The target was a lysozyme from Halteria grandinella, possibly a single domain of a longer protein. Its site was built mainly from helices, with loops alongside, and offered a mix of charged, polar and nonpolar side chains. The binder was a 126-residue nanobody, numbered here sequentially along its chain. All structures and changes in binding came from a computational model judging predicted interfaces, and none was measured.

Target sequence: MDKFSTPSFNDHLSLIKHFEGYKGTTYKCPADVNTIGYGHTGKDVVDGMKITQEQGEKFLKEELKEHRGHVEKQFKGIPLKENQIGALTSFCYNVGPGNLNKSTLKKRILAGEDPNKVAKEELPKWNKAAGKELPGLSRRREAEAALFCK

Starting nanobody: QVQLVESGGGLVQAGGSLRLSCAASGRIDLVYFIGWFRQAQGKEREFVATISWRSGATYYTNSVKGRFTISRDDATNTVYLQMNSLKPEDTAIYYCAASESASLLVIRNPEFYLYWGQGTQVTVSS

Predicted starting complex, target first:
């Protein structure tokens, strides 16, 4: 509990904002696409558009509802706490619902193993690109495991 | 369950063009990116290009910028890779791949693409 006493964010939102970054004015991503906020794109993003941080968080929260839905559906019947759902939502956002669905993490939790033990052991395994461990992914998985286990 | 079927590979002389197609079917509603990776003989699979299924945004590796164009047809759920000004170093097996990751930070990483096609050979002769 000790690090995040501010009332403006839930823990998974703060985690995702940290790793995904924020920009409040329309910019071109490397692919020359209008982008704003925490990576929001779409027809609604026009040249010269400005948003507040609050509006950027709203876009992110709406996108996260989809991923939360995937988590709730896949773990239906498992009494997960909000911090646990949030951690899995962050993971799902990063790796996709198909990878979550096939994961050993999901299998072990559905089999009745202690969810905190499973999260600590399985999330860190998702830290590779092209067969090599990436420190940035390792840090993200550690943050997600810590959130899960709060 | 997403199925990807590539077509359009072949033999072409340097300077020539080819157009690859990737027909996608199944649970397309979960997909954020469909793109192309390639693997030359004896090399690791490398990112070529990807397109956001939701926004139409396109991303390319530097060595193909200006020569390759990725596009999509929503009516047929098909992704195209138009390859112009082909060079012998473009010779590879080209794979279509689909990712359900929403994060732009990992779109160049094959580990984050869950679904893969069978591959189609592109050979560029000098």
């Amino acid at each position: 509990m000790d690090k995040f006493s501010t009332p403006s964010f839930n823990d998974h939102l703060s985690l995702i904002k940290h790793f995904e970054g924020y920009k409040g004015t329309t910019y071109k991503c490397p692919a020359d696409v209008n982008t704003i906020g925490y990576g929001h794109t779409g027809k609604d993003v026009v040249d010269g558009m400005k948003i507040t941080q609050e509006q950027g968080e709203k876009f992110l929260k709406e996108e996260l509802k989809e991923h939360r839905g995937h988590v709730e559906k896949q773990f239906k019947g498992i009494p997960l706490k909000e911090n646990q759902i949030g951690a899995l939502t962050s993971f799902c956002y990063n790796v996709g619902p198909g990878n979550l669905n096939k994961s050993t993490l999901k299998k072990r939790i559905l089999a009745g193993e202690d969810p905190n033990k499973v999260a600590k052991e399985e999330l860190p395994k998702w830290n590779k690109a092209a067969g090599k461990e990436l420190p940035g992914l390792s840090r993200r998985r550690e943050a997600e495991a810590a959130l899960f286990c709060k | 369950q997403v199925q990807l079927v590539e077509s359009g590979g072949g033999l072409v002389q340097a300077g020539g063009s080819l157009r690859l197609s990737c027909a996608a079917s199944g649970r397309i509603d979960l997909v954020y990116f469909i793109g192309w990776f390639r693997q030359a003989q004896g090399k690791e699979r490398e990112f070529v290009a990807t397109i956001s299924w939701r926004s139409g945004a396109t991303y390319y590796t530097n060595s193909v910028k200006g020569r390759f164009t990725i596009s999509r047809d929503d009516a047929t759920n098909t992704v195209y890779l138009q390859m112009n000004s082909l060079k012998p170093e473009d010779t590879a097996i080209y794979y279509c791949a689909a990712s359900e990751s929403a994060s732009l930070l990992v779109i160049r990483n094959p580990e984050f693409y869950l679904y893969w096609g069978q591959g189609t050979q592109v050979t560029v002769s000098s």

The starting nanobody, which could not be placed reliably on the target, served as the first lead.

## Design 1: Ala102 and Val106

Tyrosine in place of Ala102 and leucine in place of Val106, both in the binder's CDR3 loop, ranked worse than the start. Both side chains grew, but neither design had a dependable pose from which to read a cause.

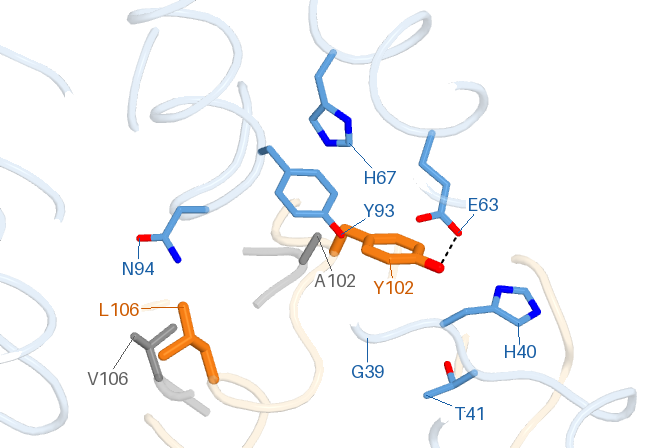
Tyr102 and Leu106 are shown with target Glu63, His67, Tyr93 and Asn94, with old side chains gray, new ones orange and target residues blue. Here and below, any dashes link polar atoms that lie close in one sampled model; the text follows the consensus of the predictions, so the two can differ.

## Design 2: Thr58 and Ser101

With leucine in place of Thr58 in CDR2 and tyrosine in place of Ser101 in CDR3, the nanobody ranked worse. Small polar residues had given way to bulkier ones, and its position remained uncertain.

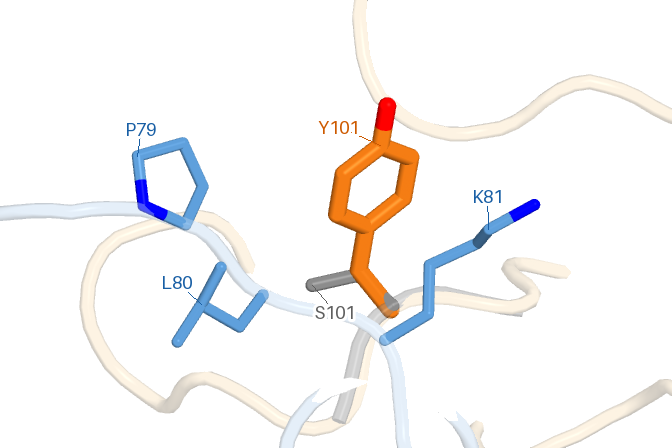
Tyrosine in place of Ser101 is shown with target Pro79, Leu80 and Lys81, the old binder laid onto the new pose.

## Design 3: Leu30 and Leu114

Isoleucine in place of Leu30 in CDR1, with valine in place of Leu114 in CDR3, ranked worse. These conservative hydrophobic swaps left the interface undefined, and the start remained the current lead.

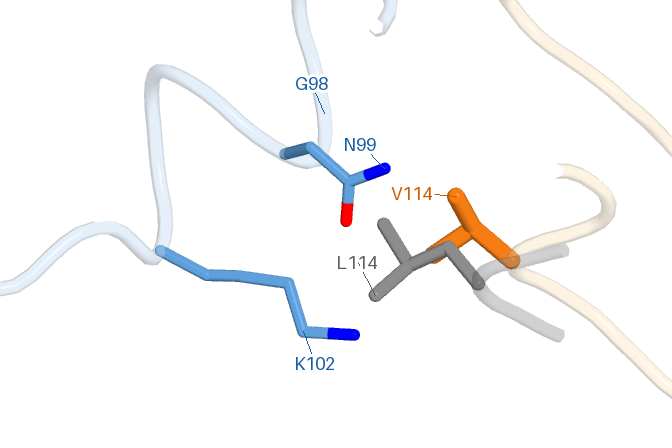
Valine in place of Leu114 appears with target Gly98, Asn99 and Lys102.

## Design 4: Asp29 and Tyr59

Serine in place of Asp29 in CDR1 and tryptophan in place of Tyr59 in CDR2 ranked better, and became the current lead. A credible pose emerged, with Trp59 resting against the target's Cys29 and Ser29 making no lasting contact. The broader ring or the removal of a negative charge may have helped.

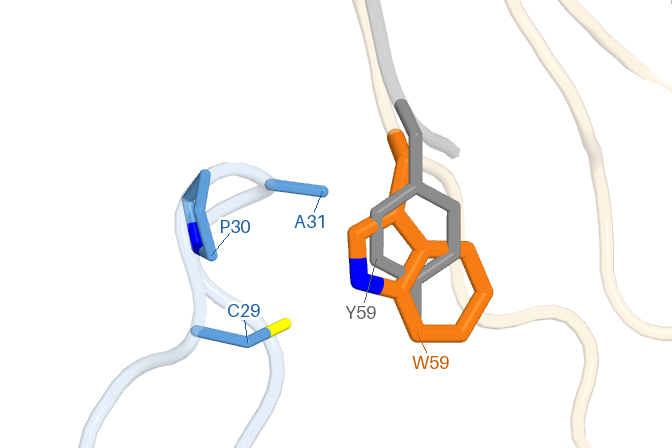
Tryptophan in place of Tyr59 appears with target Cys29, Pro30 and Ala31.

## Design 5: Ser101 and Glu111

A design with asparagine in place of Ser101 and leucine in place of Glu111, both in CDR3, ranked far worse and lost the pose. Ser101 had hydrogen-bonded to the backbone of target Asn94 and touched Val95, while Glu111 had bonded to the backbone of target Ala130 and Gly131. Leucine's side chain cannot form such bonds, and asparagine may have been too large.

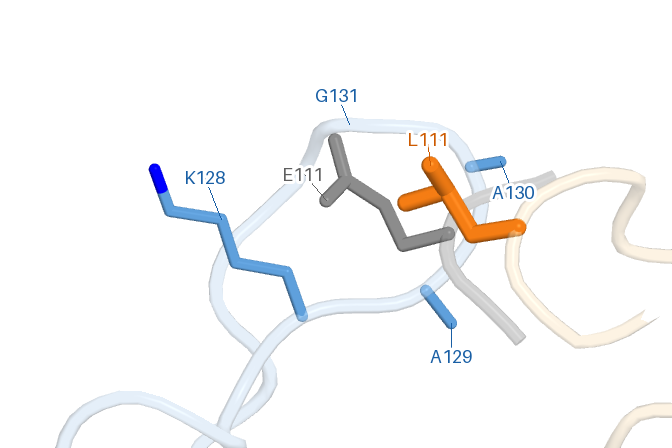
Leucine in place of Glu111 is drawn with target Lys128, Ala129, Ala130 and Gly131.

## Design 6: Tyr32 and Ser103

Phenylalanine in place of Tyr32 in CDR1, together with leucine in place of Ser103 in CDR3, ranked far worse. Tyr32 had hydrogen-bonded to the target's Glu63 and His67, and Ser103 to its Glu20. Each mutation removed a hydroxyl facing polar partners, a plausible reason why no reliable pose survived.

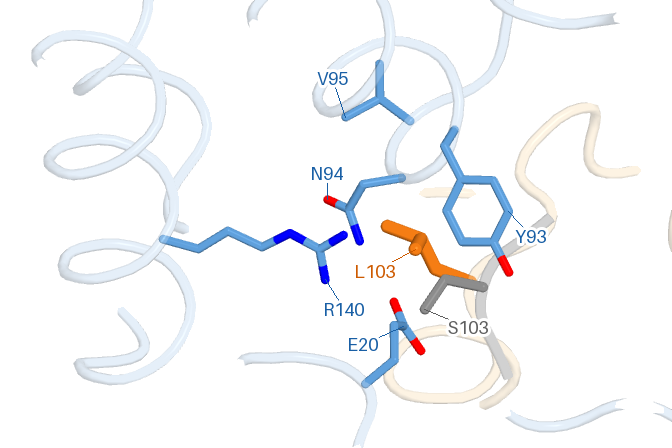
Leucine in place of Ser103 is shown with target Glu20, Tyr93 and Asn94, the variant laid onto the earlier pose.

## Design 7: Leu30 and Glu100

Combining phenylalanine in place of Leu30 with lysine in place of Glu100 in CDR3 ranked far worse, leaving the pose unresolved. Leu30 had only grazed target His70 and Pro97. Glu100 had lain against target Gly96 and Pro97 and bonded to the backbone of Gly98. A carboxylate can accept a hydrogen bond from a backbone amide, which lysine's amine cannot.

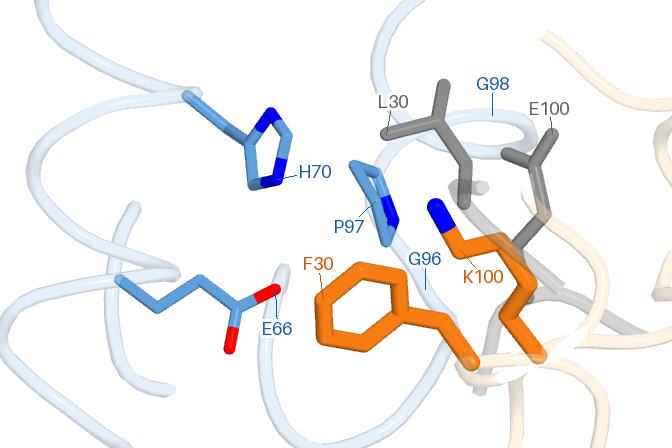
Lys100 and Phe30 appear with target His70, Gly96, Pro97 and Gly98.

## Design 8: Tyr32 and Leu105

Arginine in place of Tyr32 and methionine in place of Leu105 in CDR3 ranked better and were carried forward. Arg32 exchanged tyrosine's contacts with target Glu63 and His67 for salt bridges to Glu63 and Glu66. Met105 leaned on target Glu20, as leucine had. Charge complementarity was the likelier source of the gain, although the mutations were not separated.

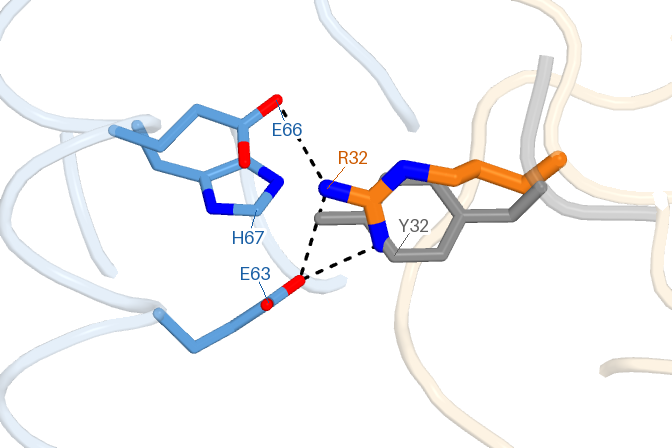
Arginine in place of Tyr32 is drawn with target Glu63, Glu66 and His67.

## Design 9: Trp59 and Arg108

With tyrosine in place of Trp59 and proline in place of Arg108 in CDR3, the design ranked worse. Either ring at 59 met target Cys29 and Ala31, while proline gave up arginine's faint contact with target Pro30. Elsewhere, Met105 parted from target Glu20 and Glu111 stopped packing against target Ala130, perhaps because proline constrained the loop.

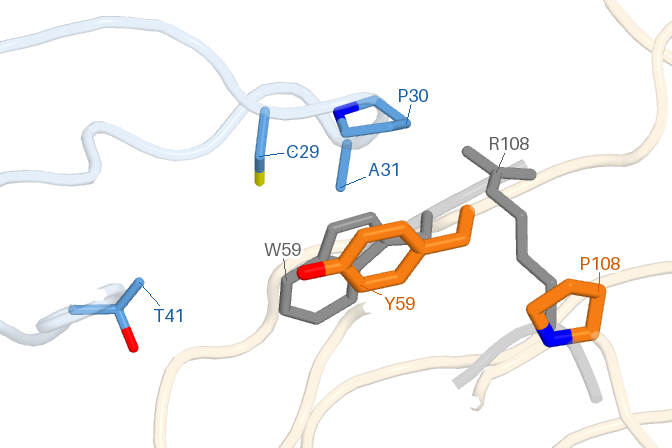
Tyr59 and Pro108 appear with target Cys29, Pro30, Ala31 and Thr41.

## Design 10: Val31 and Ala102

Isoleucine in place of Val31 in CDR1 and serine in place of Ala102 ranked better, giving a new lead. Position 31 had no persistent contact either way. Ser102 kept alanine's packing and backbone bond with target Tyr93 and added hydrogen bonds to Glu63 and His67, suggesting that a small hydroxyl suited this polar spot.

The binder's Arg54 also gained a salt bridge to target Glu63, and Ser103 a bond to target Asn94. Met105 and Glu111 lost their packing against target Glu20 and Ala130, respectively.

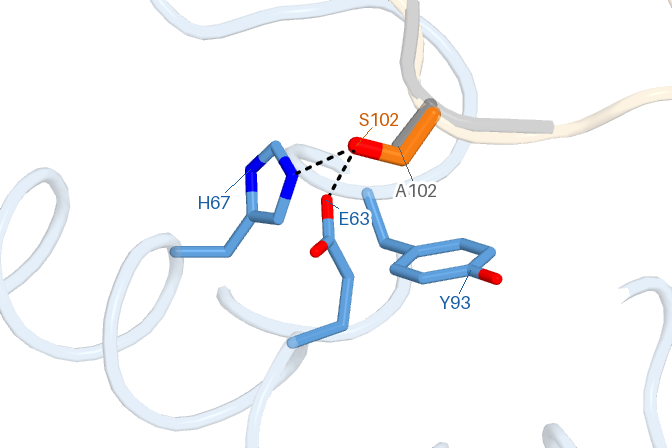
Serine in place of Ala102 is shown with target Glu63, His67 and Tyr93.

## Design 11: Arg108 and Asn109

Phenylalanine in place of Arg108 and leucine in place of Asn109, neighbours in CDR3, ranked better and became the current lead. Where arginine had just brushed target Pro30, Phe108 settled against Asn34 and Tyr38. Leu109 gave up a bond to the backbone of target Lys128, but kept Ala129 and reached Leu134. The added nonpolar packing apparently outweighed that loss and the loss of Glu111's bond to target Gly131.

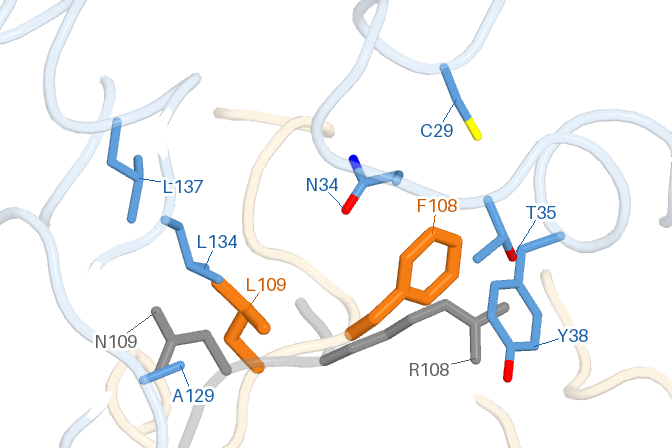
Phe108 and Leu109 appear with target Asn34, Tyr38, Ala129 and Leu134.

## Design 12: Leu109 and Phe112

Proline in place of Leu109, with tyrosine in place of Phe112 in CDR3, ranked worse. Tyr112 kept the ring's contacts with target Val95 and Leu137 and added a bond to the backbone of Lys128, but Pro109 no longer reached target Leu134. The pose shifted, and fresh contacts from the binder's Val106 and Glu111 evidently did not compensate.

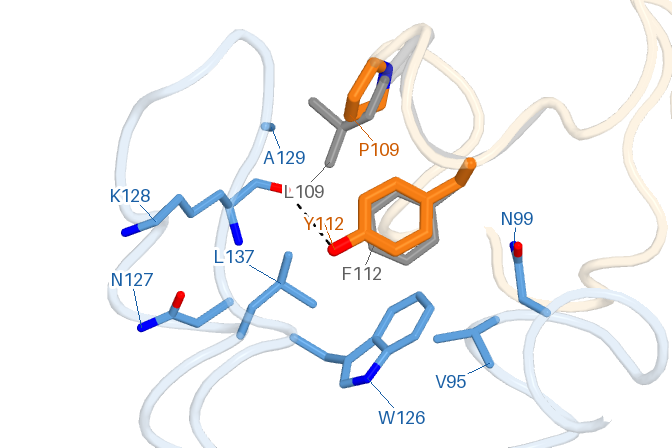
Tyr112 and Pro109 are drawn with target Val95, Lys128, Ala129 and Leu137.

## Design 13: Ser101 and Met105

The design carrying isoleucine in place of Ser101 and phenylalanine in place of Met105 ranked far worse and could not be placed reliably. In the current lead, Ser101 bonded to the backbone of target Tyr93 and Asn94, and Met105 nestled among target Pro30, Val33, Gly136, Leu137 and Arg140. Isoleucine lacked the hydroxyl, and a rigid ring may have fitted poorly where flexible methionine had lain.

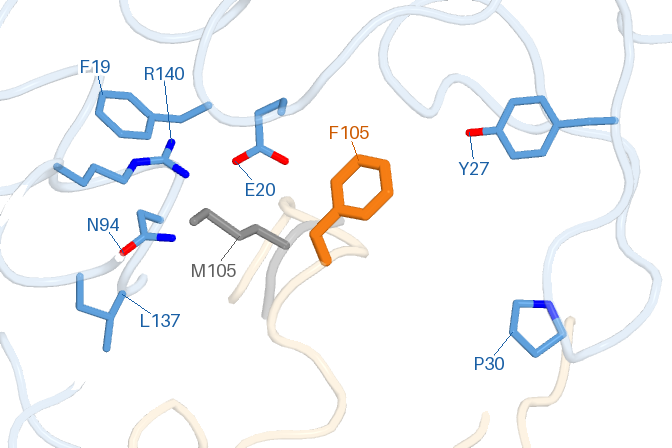
Phenylalanine in place of Met105 appears with target Glu20, Pro30, Leu137 and Arg140.

## Design 14: Glu100 and Ser103

Arginine in place of Glu100 and glycine in place of Ser103 ranked far worse, and the pose dissolved. The charge reversal again removed the acceptor facing target Gly98. Glycine could neither supply serine's side-chain bonds to target Glu20 and Asn94 nor, probably, hold the loop as firmly against Tyr93.

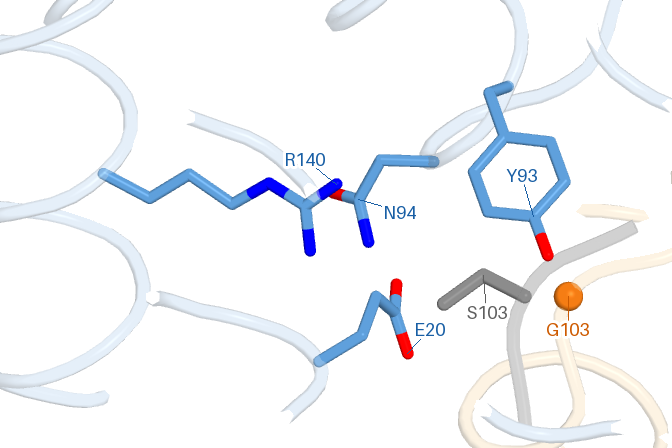
Glycine in place of Ser103 is shown with target Glu20, Tyr93 and Asn94.

## Design 15: Phe108 and Leu109

With tryptophan in place of Phe108 and aspartate in place of Leu109, the nanobody ranked far worse. In a shifted pose, Trp108 kept target Tyr38 but traded Asn34 for Val45 and Ala129. Asp109 lost target Leu134 and bonded to the backbone of Ala130, while Glu111 lost its own bond there. An oversized ring or a charge on a nonpolar patch could have been responsible.

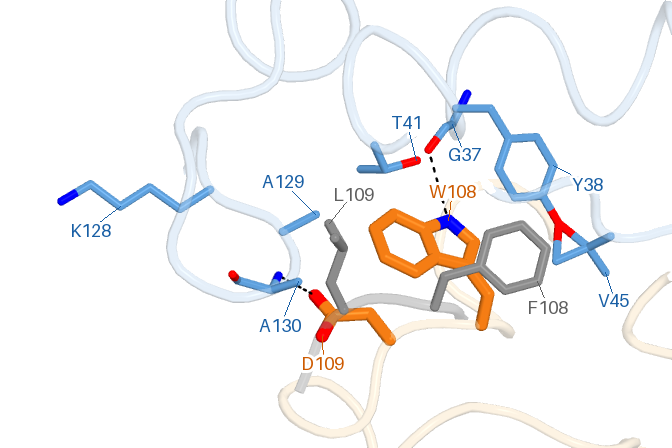
Trp108 and Asp109 appear with target Tyr38, Val45, Ala129 and Ala130.

## Design 16: Ser103 and Phe112

Asparagine in place of Ser103 and isoleucine in place of Phe112 ranked far worse, with no trustworthy pose. Though polar, asparagine may have been too bulky for serine's niche among target Glu20, Tyr93 and Asn94. Isoleucine also lacked the flat ring that had covered target Val95 and Leu137.

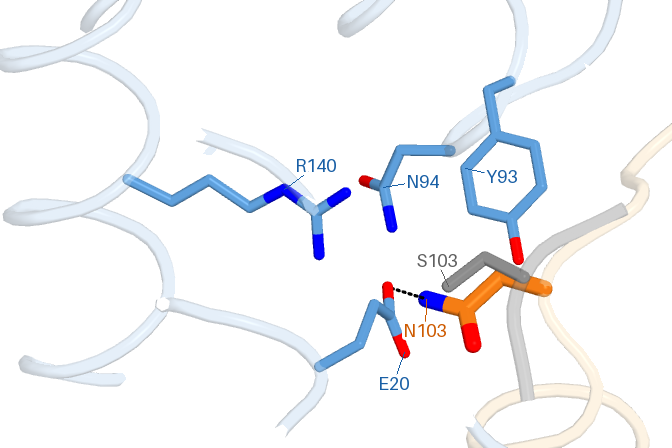
Asparagine in place of Ser103 is drawn with target Glu20, Tyr93 and Asn94.

## Design 17: Ser102 and Met105

Alanine in place of Ser102, paired with glutamate in place of Met105, ranked worse. Ala102 dropped the bonds to target Glu63 and His67, and Ser101 lost its bond to target Tyr93. Glu105 gained a salt bridge to target Arg140 and a bond to Asn94, but shed most of methionine's packing and lay near the like charge of Glu20. Those costs seemed to exceed the gains, which included the binder's Ser55 touching target Gly42.

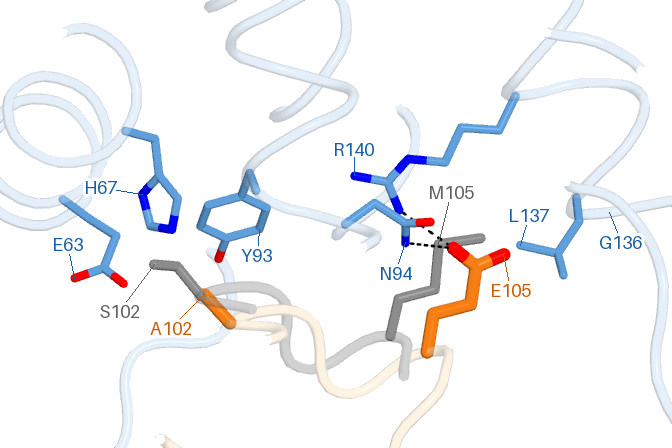
Glu105 and Ala102 appear with target Glu63, His67, Asn94, Leu137 and Arg140.

## What the target wanted

Design 11 was the best overall, ranking far better than the start with a confidently predicted interface. It carried Ser29, Ile31, Arg32, Trp59, Ser102, Met105, Phe108 and Leu109, although the first two and Trp59 were not among its interface residues.

Final nanobody: QVQLVESGGGLVQAGGSLRLSCAASGRISLIRFIGWFRQAQGKEREFVATISWRSGATWYTNSVKGRFTISRDDATNTVYLQMNSLKPEDTAIYYCAASESSSLMVIFLPEFYLYWGQGTQVTVSS

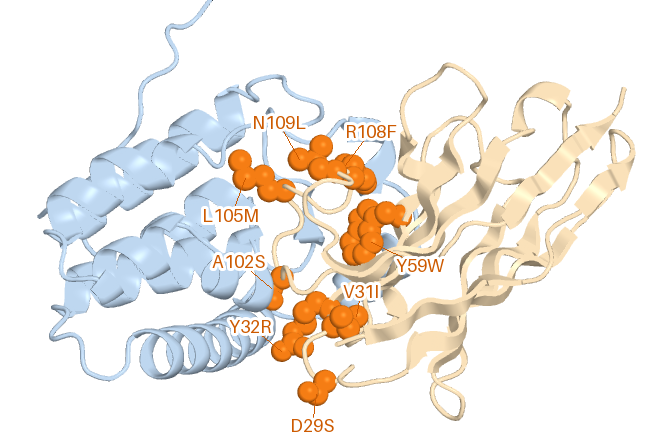
The final complex shows the target in pale blue, the binder in pale orange and the side chains changed from the start as orange spheres.

The predictions favored an interface carried mainly by CDR3. Glutamates at binder positions 100 and 111 bonded to exposed target backbone. Serines at 101 to 103 fitted closely along target Tyr93 and Asn94, with hydroxyls reaching Glu20, Glu63 and His67, and the backbone of binder Leu104 engaged target Glu20 and Asn34. Outside CDR3, arginines at 32 and 54 complemented the target's Glu63 and Glu66.

Nonpolar packing completed the predicted fit: flexible methionine at 105, phenylalanine at 108 against target Tyr38, leucine at 109 reaching target Leu134, and phenylalanine at 112 over target Val95 and Leu137.

Because mutations came in pairs, individual blame remained an inference. The predictions nonetheless argued against positive charge at 100, larger residues at 101 to 103, glycine at 103, proline at 108 or 109, bulkier rings at 105 or 108, and acids at 105 or 109, even when these offered a new polar bond.